# Mutating a nanobody against a rhodanese domain

The target is a rhodanese domain-containing protein from Odontellaceae.

Target sequence: MDLSSKEEVRKAASDPRVVFIDVRSHEEVSLKSLKRPYIHAPCVVTECNRLEEEGEKLVPEKDVPIVLFCRSGRRASKAKEVLQGMGYTNIFNAGGITDLDHLFED

Starting nanobody, numbered sequentially along the chain: QVQLQESGGGLVEAGGSLRLSCLGSGLTDNLIFMGWFRQAPGKEREFVASILARDGRTNYADSVKGRFTISRDNAKNTVYLQMSSLKPEDTAVYYCAGYPIGYSSVWGQGTQVTVSS

A model of the two together, with the target as the first chain:
Amino acid sequence: MDLSSKEEVRKAASDPRVVFIDVRSHEEVSLKSLKRPYIHAPCVVTECNRLEEEGEKLVPEKDVPIVLFCRSGRRASKAKEVLQGMGYTNIFNAGGITDLDHLFED
Amino acid sequence: QVQLQESGGGLVEAGGSLRLSCLGSGLTDNLIFMGWFRQAPGKEREFVASILARDGRTNYADSVKGRFTISRDNAKNTVYLQMSSLKPEDTAVYYCAGYPIGYSSVWGQGTQVTVSS
């Protein structure tokens, strides 16, 4: 898994242009979701259909900070590969939603 | 049946050049991009370069911009990575990958590039 450091994620999250993307399943999001604005784009470890089909519509600017998260970071690693291949340049894998929540509590 | 085969890796001196090739079969429909990723021992796989299927736009990791060029030859179903000004830090196994919409990404077996100082 290509996890970003806590400091990298904290710095990205403090940028007013940050885009949070939750790549977990619909069921996972319905049970617990980020308390900040986010885009929901489900991935499995082998593909990220919504990002592949709609990514440029969802995130038109290629250089804005994007913080990806899932349960553990594996699906977010796949999403990062997809977005990098599509030309996004400022992407961070925050790992799990719990790790990301703890970052904000501090 | 989608298959990718890399070639062109080898041992090269720092400052030298190599051209990698990726021959694809079955990659004719609904790709987002073809690209190159690399993995050094003990490190995570990282993005190197991509070329979008729809319009041919290219993207590069910051670490390779200005030194590497991705291109494609549609008649030969081949994607190339021209590597110049090679550094020891470029030493890795280089993988060709294809990202079809709605299907799993497809990967080659990799080709070793070793840059000696």

The structures and binding outcomes here are all computed predictions, with no measured affinities behind them.

## CDR1 and the target's helices

Does the variant carrying I32L and T58L bind better or worse than the starting nanobody?

Prediction: Better; binding is expected to improve. In CDR1, leucine rests against the target's E52 and M86 just as isoleucine did, while CDR2 position 58 makes no lasting contact either way. The contacts do not explain the gain. Both mutations enter the template, the best design so far.

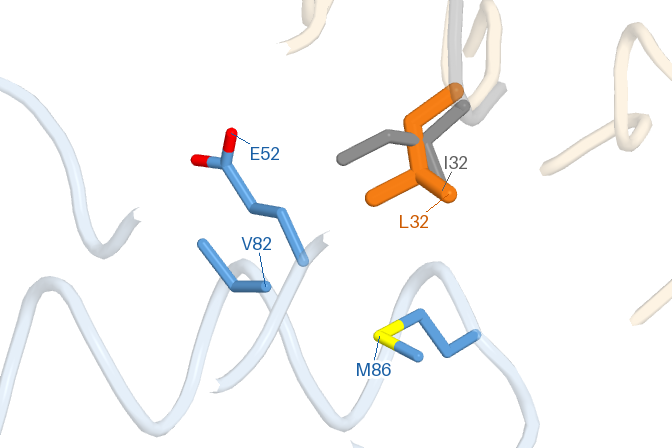
I32L beside the target's E52, V82 and M86, with the old side chain gray, the new one orange and target residues blue. The close-ups each come from a single predicted structure, whose polar contacts are dashed; the description keeps to bonds found in a majority of the models.

Do L32R and G102S damage the interface?

Prediction: Yes, binding likely suffers badly. R32 hydrogen-bonds to the backbone of the target's E52 but gives up leucine's packing against E52 and M86. In CDR3, G102's backbone hydrogen bond to E52 gives way to a serine bond with E53. The new polar contacts apparently cannot make up for those lost, and the template stays.

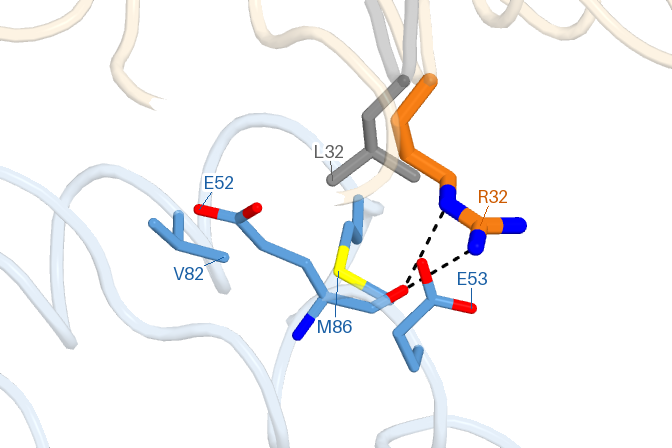
L32R with the target's E52, E53, V82 and M86.

How would F33L and L52F change the interaction?

Prediction: They would weaken it greatly. The binder's F33 lies against the target's V82 and G85, while its L52, in CDR2, only grazes G85 and M86. The variant cannot be placed reliably on the target. A smaller residue at 33 may leave a gap, or a ring at 52 may crowd this surface.

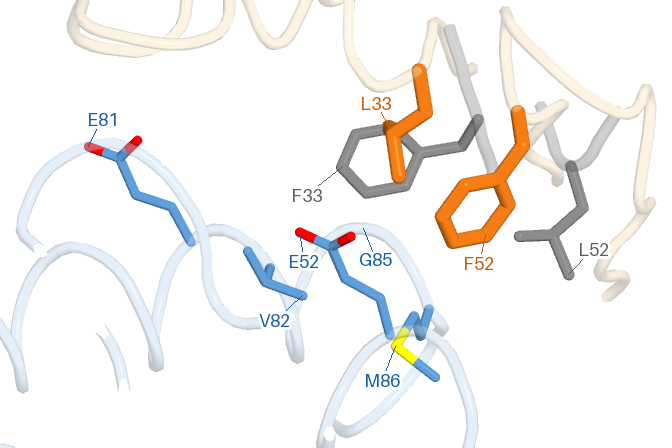
F33L and L52F with the target's E52, E81, V82, G85 and M86.

## CDR3 and the acidic patch

Does the variant with S104I and S105Y represent an improvement?

Prediction: No, a large regression in modelled binding. In the template, S104 hydrogen-bonds to the target's T46 and, through backbone, to E47; S105 bonds to K78 and shares a backbone bond with T46. No dependable binding position emerges for the variant. Isoleucine removes a hydroxyl and tyrosine adds a rigid ring, either of which could unsettle this network.

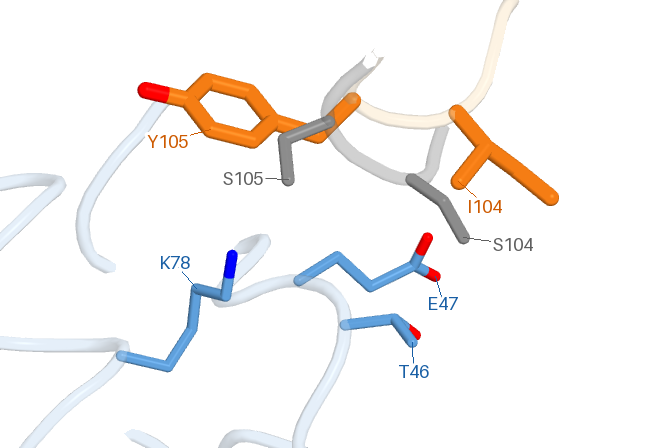
S104I and S105Y, laid onto the template's pose, with the target's T46, E47 and K78.

Is binding lower or higher after Y99N and G102H?

Prediction: Much lower. Y99 hydrogen-bonds to the target's E81 and leans on V82, whereas the shorter asparagine bonds to E52 instead. H102 loses glycine's backbone bond to E52 and merely brushes E47, N49 and E53. The framework's W107 gains contact with E81 and its R45 no longer sits near the target's like-charged K78, but these seem poor compensation.

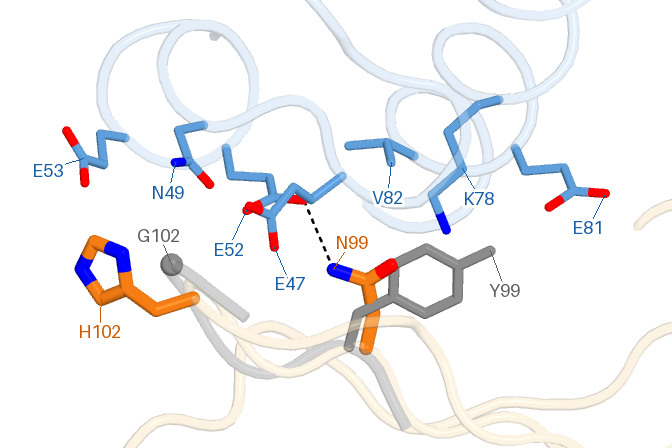
Y99N and G102H with the target's E47, N49, E52, E53, K78, E81 and V82.

Is the variant with Y99I and Y103S better, worse or a tie?

Prediction: Worse, by a wide margin, and its placement is uncertain. Isoleucine is hydrophobic but cannot reproduce Y99's hydrogen bond to the target's E81. Y103 hardly reaches the target's E47, so position 99 is the likelier cause.

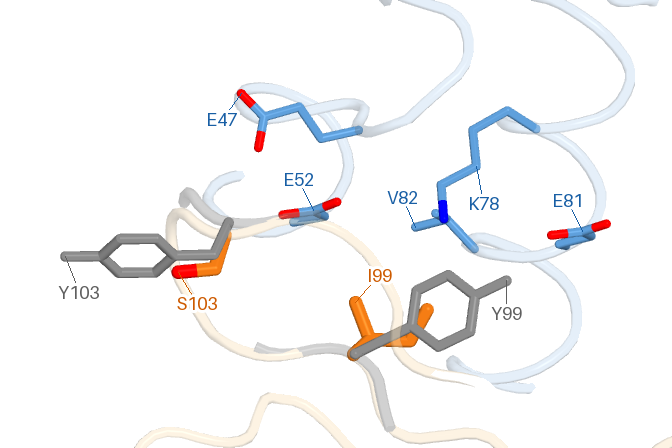
Y99I and Y103S with the target's E47, E52, K78, E81 and V82.

Would a variant with Y99E and G102R bind better or worse than the template?

Prediction: Worse; computed binding drops sharply, with no trustworthy complex. Glutamate at 99 would bring negative charge near the target's E52 and E81. Arginine might seem suited to this acidic surface, but it puts a long side chain where glycine brings the backbone close to E52.

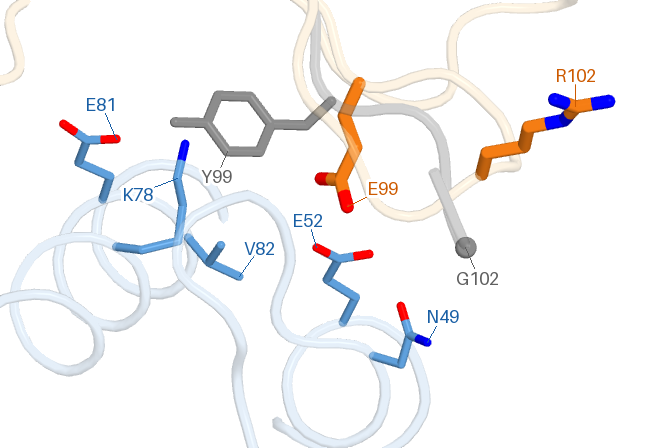
Y99E and G102R, laid onto the template's pose, with the target's N49, E52, K78, E81 and V82.

## Around the target's G85 and T46

Do S50Q and N59T harm the interface?

Prediction: Yes, binding likely suffers heavily. In CDR2, S50 and N59 both hydrogen-bond to the backbone of the target's G85, with S50 nestled against G85 and N59 against G87. The variant finds no convincing fit. Glutamine may be too long for so close an approach, and threonine too short to stand in for asparagine.

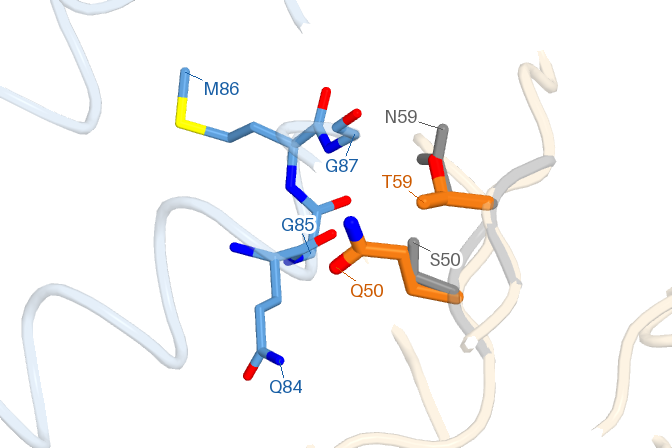
S50Q and N59T, laid onto the template's pose, with the target's Q84, G85, M86 and G87.

What would F33L and S104E do to the interaction?

Prediction: They would weaken it severely. L33 still touches the target's G85 but no longer V82. E104 rests against T46 without serine's hydrogen bonds to T46 and E47, and adds negative charge to an acidic region. Both sites lose contacts, which plausibly outweighs the easing of the like-charge contact between the binder's R45 and the target's K78.

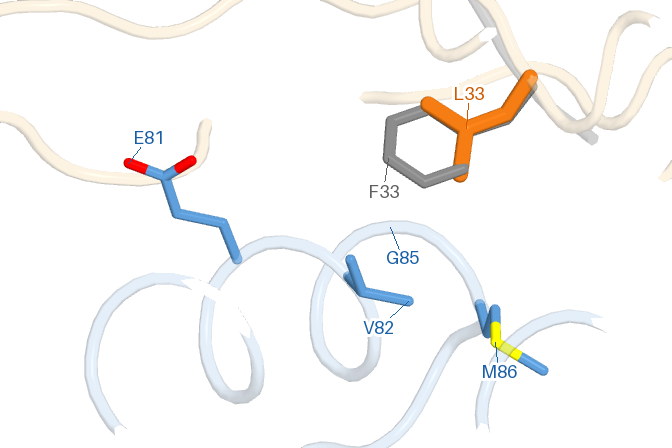
F33L with the target's E81, V82, G85 and M86.

## Along the CDR3 loop

Is the variant with P100F and Y103S an improvement?

Prediction: Yes, an improvement in modelled binding. Before and after, position 100 only skims the target's E52 and position 103 its E47, so contacts offer no explanation. Removing proline may let the loop settle differently. Both mutations join the template, and this tolerance of Y103S strengthens the suspicion against Y99I earlier.

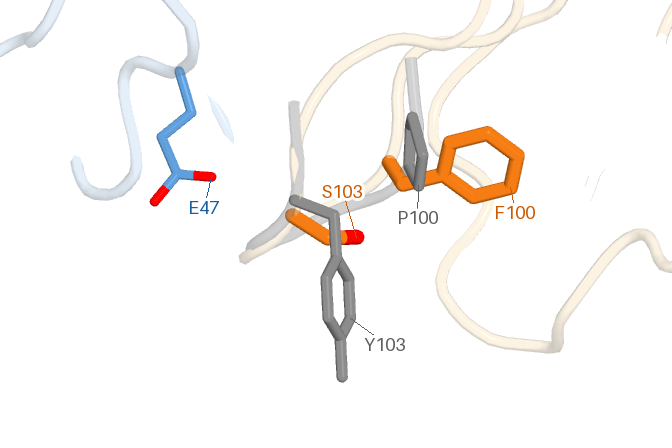
P100F and Y103S with the target's E47.

Is binding lower or higher with Y99K and S105M?

Prediction: Higher. K99 gives up tyrosine's contacts with the target's E81, but forms a salt bridge with E52, hydrogen-bonds to the T46 backbone and lies along E52 and V82. M105 loses serine's bond to K78, makes a backbone bond to T46 and fits against T46, E81 and V82.

Elsewhere, the binder's F33 gains contact with M86 and its W107 with E81, while R57 and N59 lose hydrogen bonds to the backbones of the target's M86 and G85. Lysine seems to offer reach and positive charge together, unlike asparagine, isoleucine or glutamate, while flexible methionine may cover the surface tyrosine leaves. Neither can take sole credit, and both are carried forward.

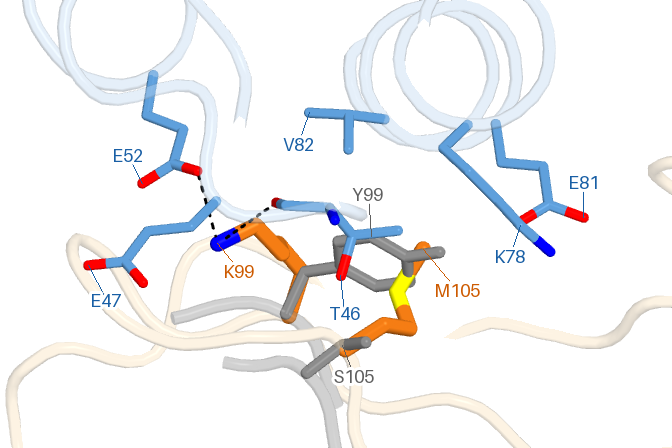
Y99K and S105M with the target's T46, E47, E52, K78, E81 and V82.

## CDR2 and the interface edge

Which label fits N59H with S103L: better, worse or tie?

Prediction: Tie. Histidine sits against the target's G87 as asparagine does, and N59 has no hydrogen bond left to lose in this template. Leucine at 103, like serine, makes only glancing contact with T46 and E47. The template is unchanged.

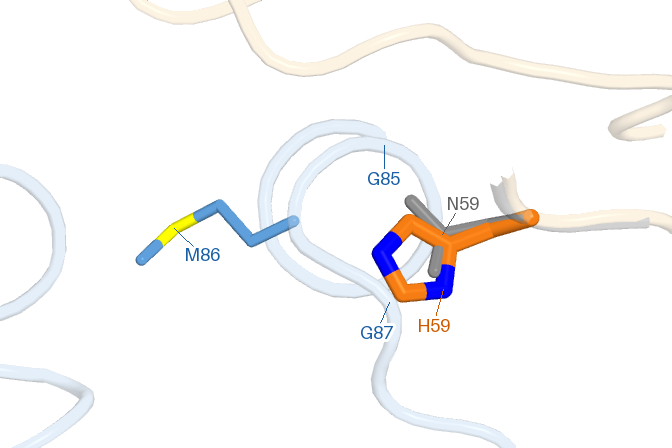
N59H with the target's G85, M86 and G87.

Does the variant with S50T and R57K bind better or worse than the template?

Prediction: Neither; expected binding is about the same. Threonine preserves serine's hydroxyl, its bond to the target's G85 backbone and its close fit. K57 loses arginine's salt bridge with E56 and remains near the like-charged K62, which suggests the bridge is dispensable here. Neither mutation is kept.

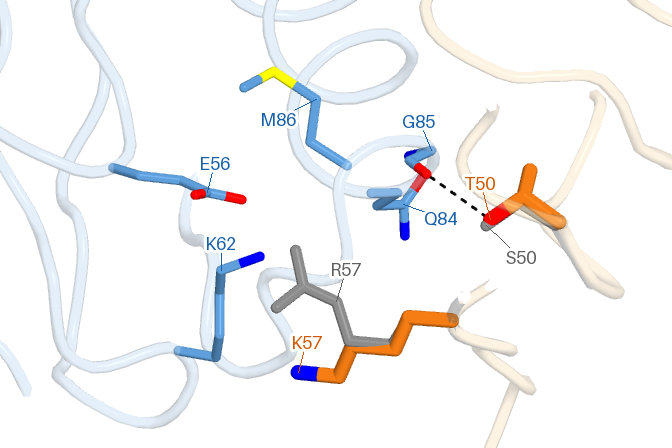
S50T and R57K with the target's E56, K62, Q84, G85 and M86.

Do A53S and S103Y damage the interface?

Prediction: No, binding likely holds. The binder's position 53 has no persistent target contact as alanine or serine, and the restored Y103 only brushes the target's T46 and E47. Position 103 appears tolerant of both small and large residues. The template stays.

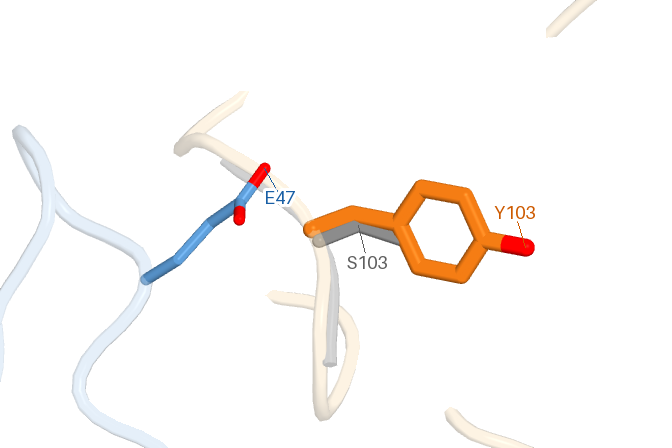
S103Y with the target's E47.

## Contacts with the target's V82 to G87 and E52

How would F33I and R57T change the interaction?

Prediction: They would weaken it greatly, leaving no reliable binding position. F33 now spans the target's V82, G85 and M86, a surface that branched isoleucine probably covers poorly. Threonine cannot form R57's salt bridge with E56, but the R57K variant lost that too and tied, so F33I is the stronger suspect.

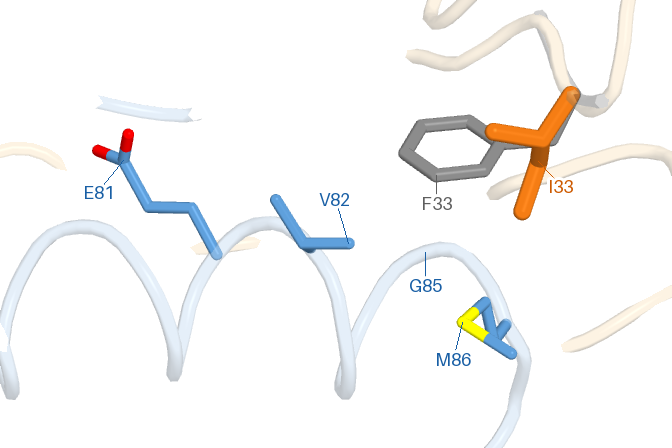
F33I, laid onto the template's pose, with the target's E81, V82, G85 and M86.

Does the variant with F33L and G102L represent an improvement?

Prediction: No, a large computed regression, with its placement in doubt. It removes the flat ring over the target's V82, G85 and M86 and adds bulk where G102's backbone bonds to E52. Either change could be responsible.

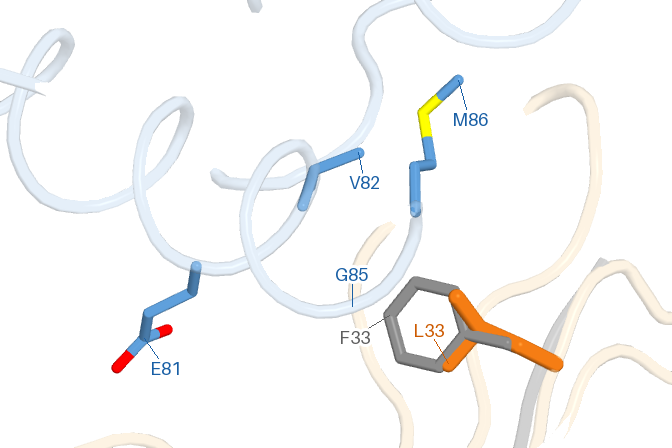
F33L, laid onto the template's pose, with the target's E81, V82, G85 and M86.

Is binding lower or higher after N59L and G102V?

Prediction: Much lower. L59 still meets the target's G87, and V102 keeps the backbone bond to E52, so the contacts do not account for the drop. Valine may strain a loop shape that glycine adopts easily, or position 59 may need a polar residue.

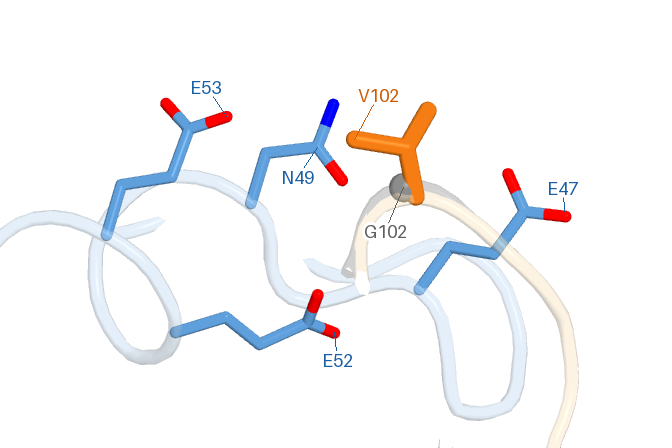
G102V with the target's E47, N49, E52 and E53.

## What this target wants

The best design carries I32L, T58L, Y99K, P100F, Y103S and S105M. It is predicted to bind far better than the starting nanobody, with a confidently modelled interface.

Its sequence: QVQLQESGGGLVEAGGSLRLSCLGSGLTDNLLFMGWFRQAPGKEREFVASILARDGRLNYADSVKGRFTISRDNAKNTVYLQMSSLKPEDTAVYYCAGKFIGSSMVWGQGTQVTVSS

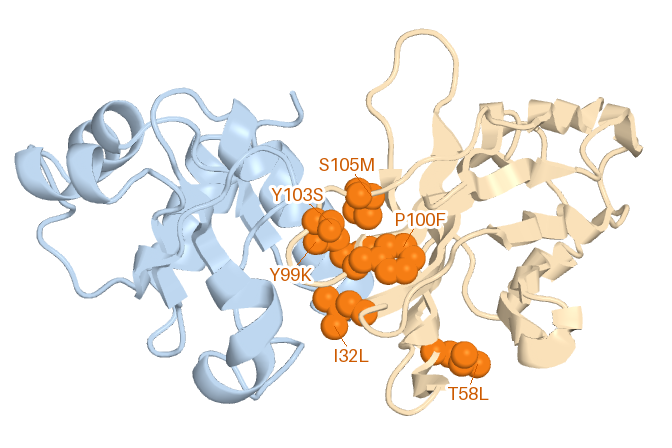
The final complex, with the target pale blue, the binder pale orange and side chains that differ from the start as orange spheres.

Over the target's V82, G85 and M86, the predictions favor hydrophobic cover from the binder's L32, F33 and L52, plus a small hydroxyl-bearing residue at 50 to bond with the G85 backbone. In CDR3, they favor a long, positive K99 facing the target's E52, a flexible, nonpolar M105 across T46, E81 and V82, and glycine at 102. The framework's F37, E44, R45, F47 and W107 and CDR3's I101 also contact the target, but are untested.

Binder positions 53 and 103 look permissive, and lysine at 57 or histidine at 59 appears acceptable. The predictions argue against replacing F33 or G102, since every such variant falls far behind. They also disfavor arginine at 32, glutamine at 50, asparagine, isoleucine or glutamate at 99, isoleucine or glutamate at 104, and tyrosine at 105. Because every variant pairs two mutations, these single-position preferences remain inferences.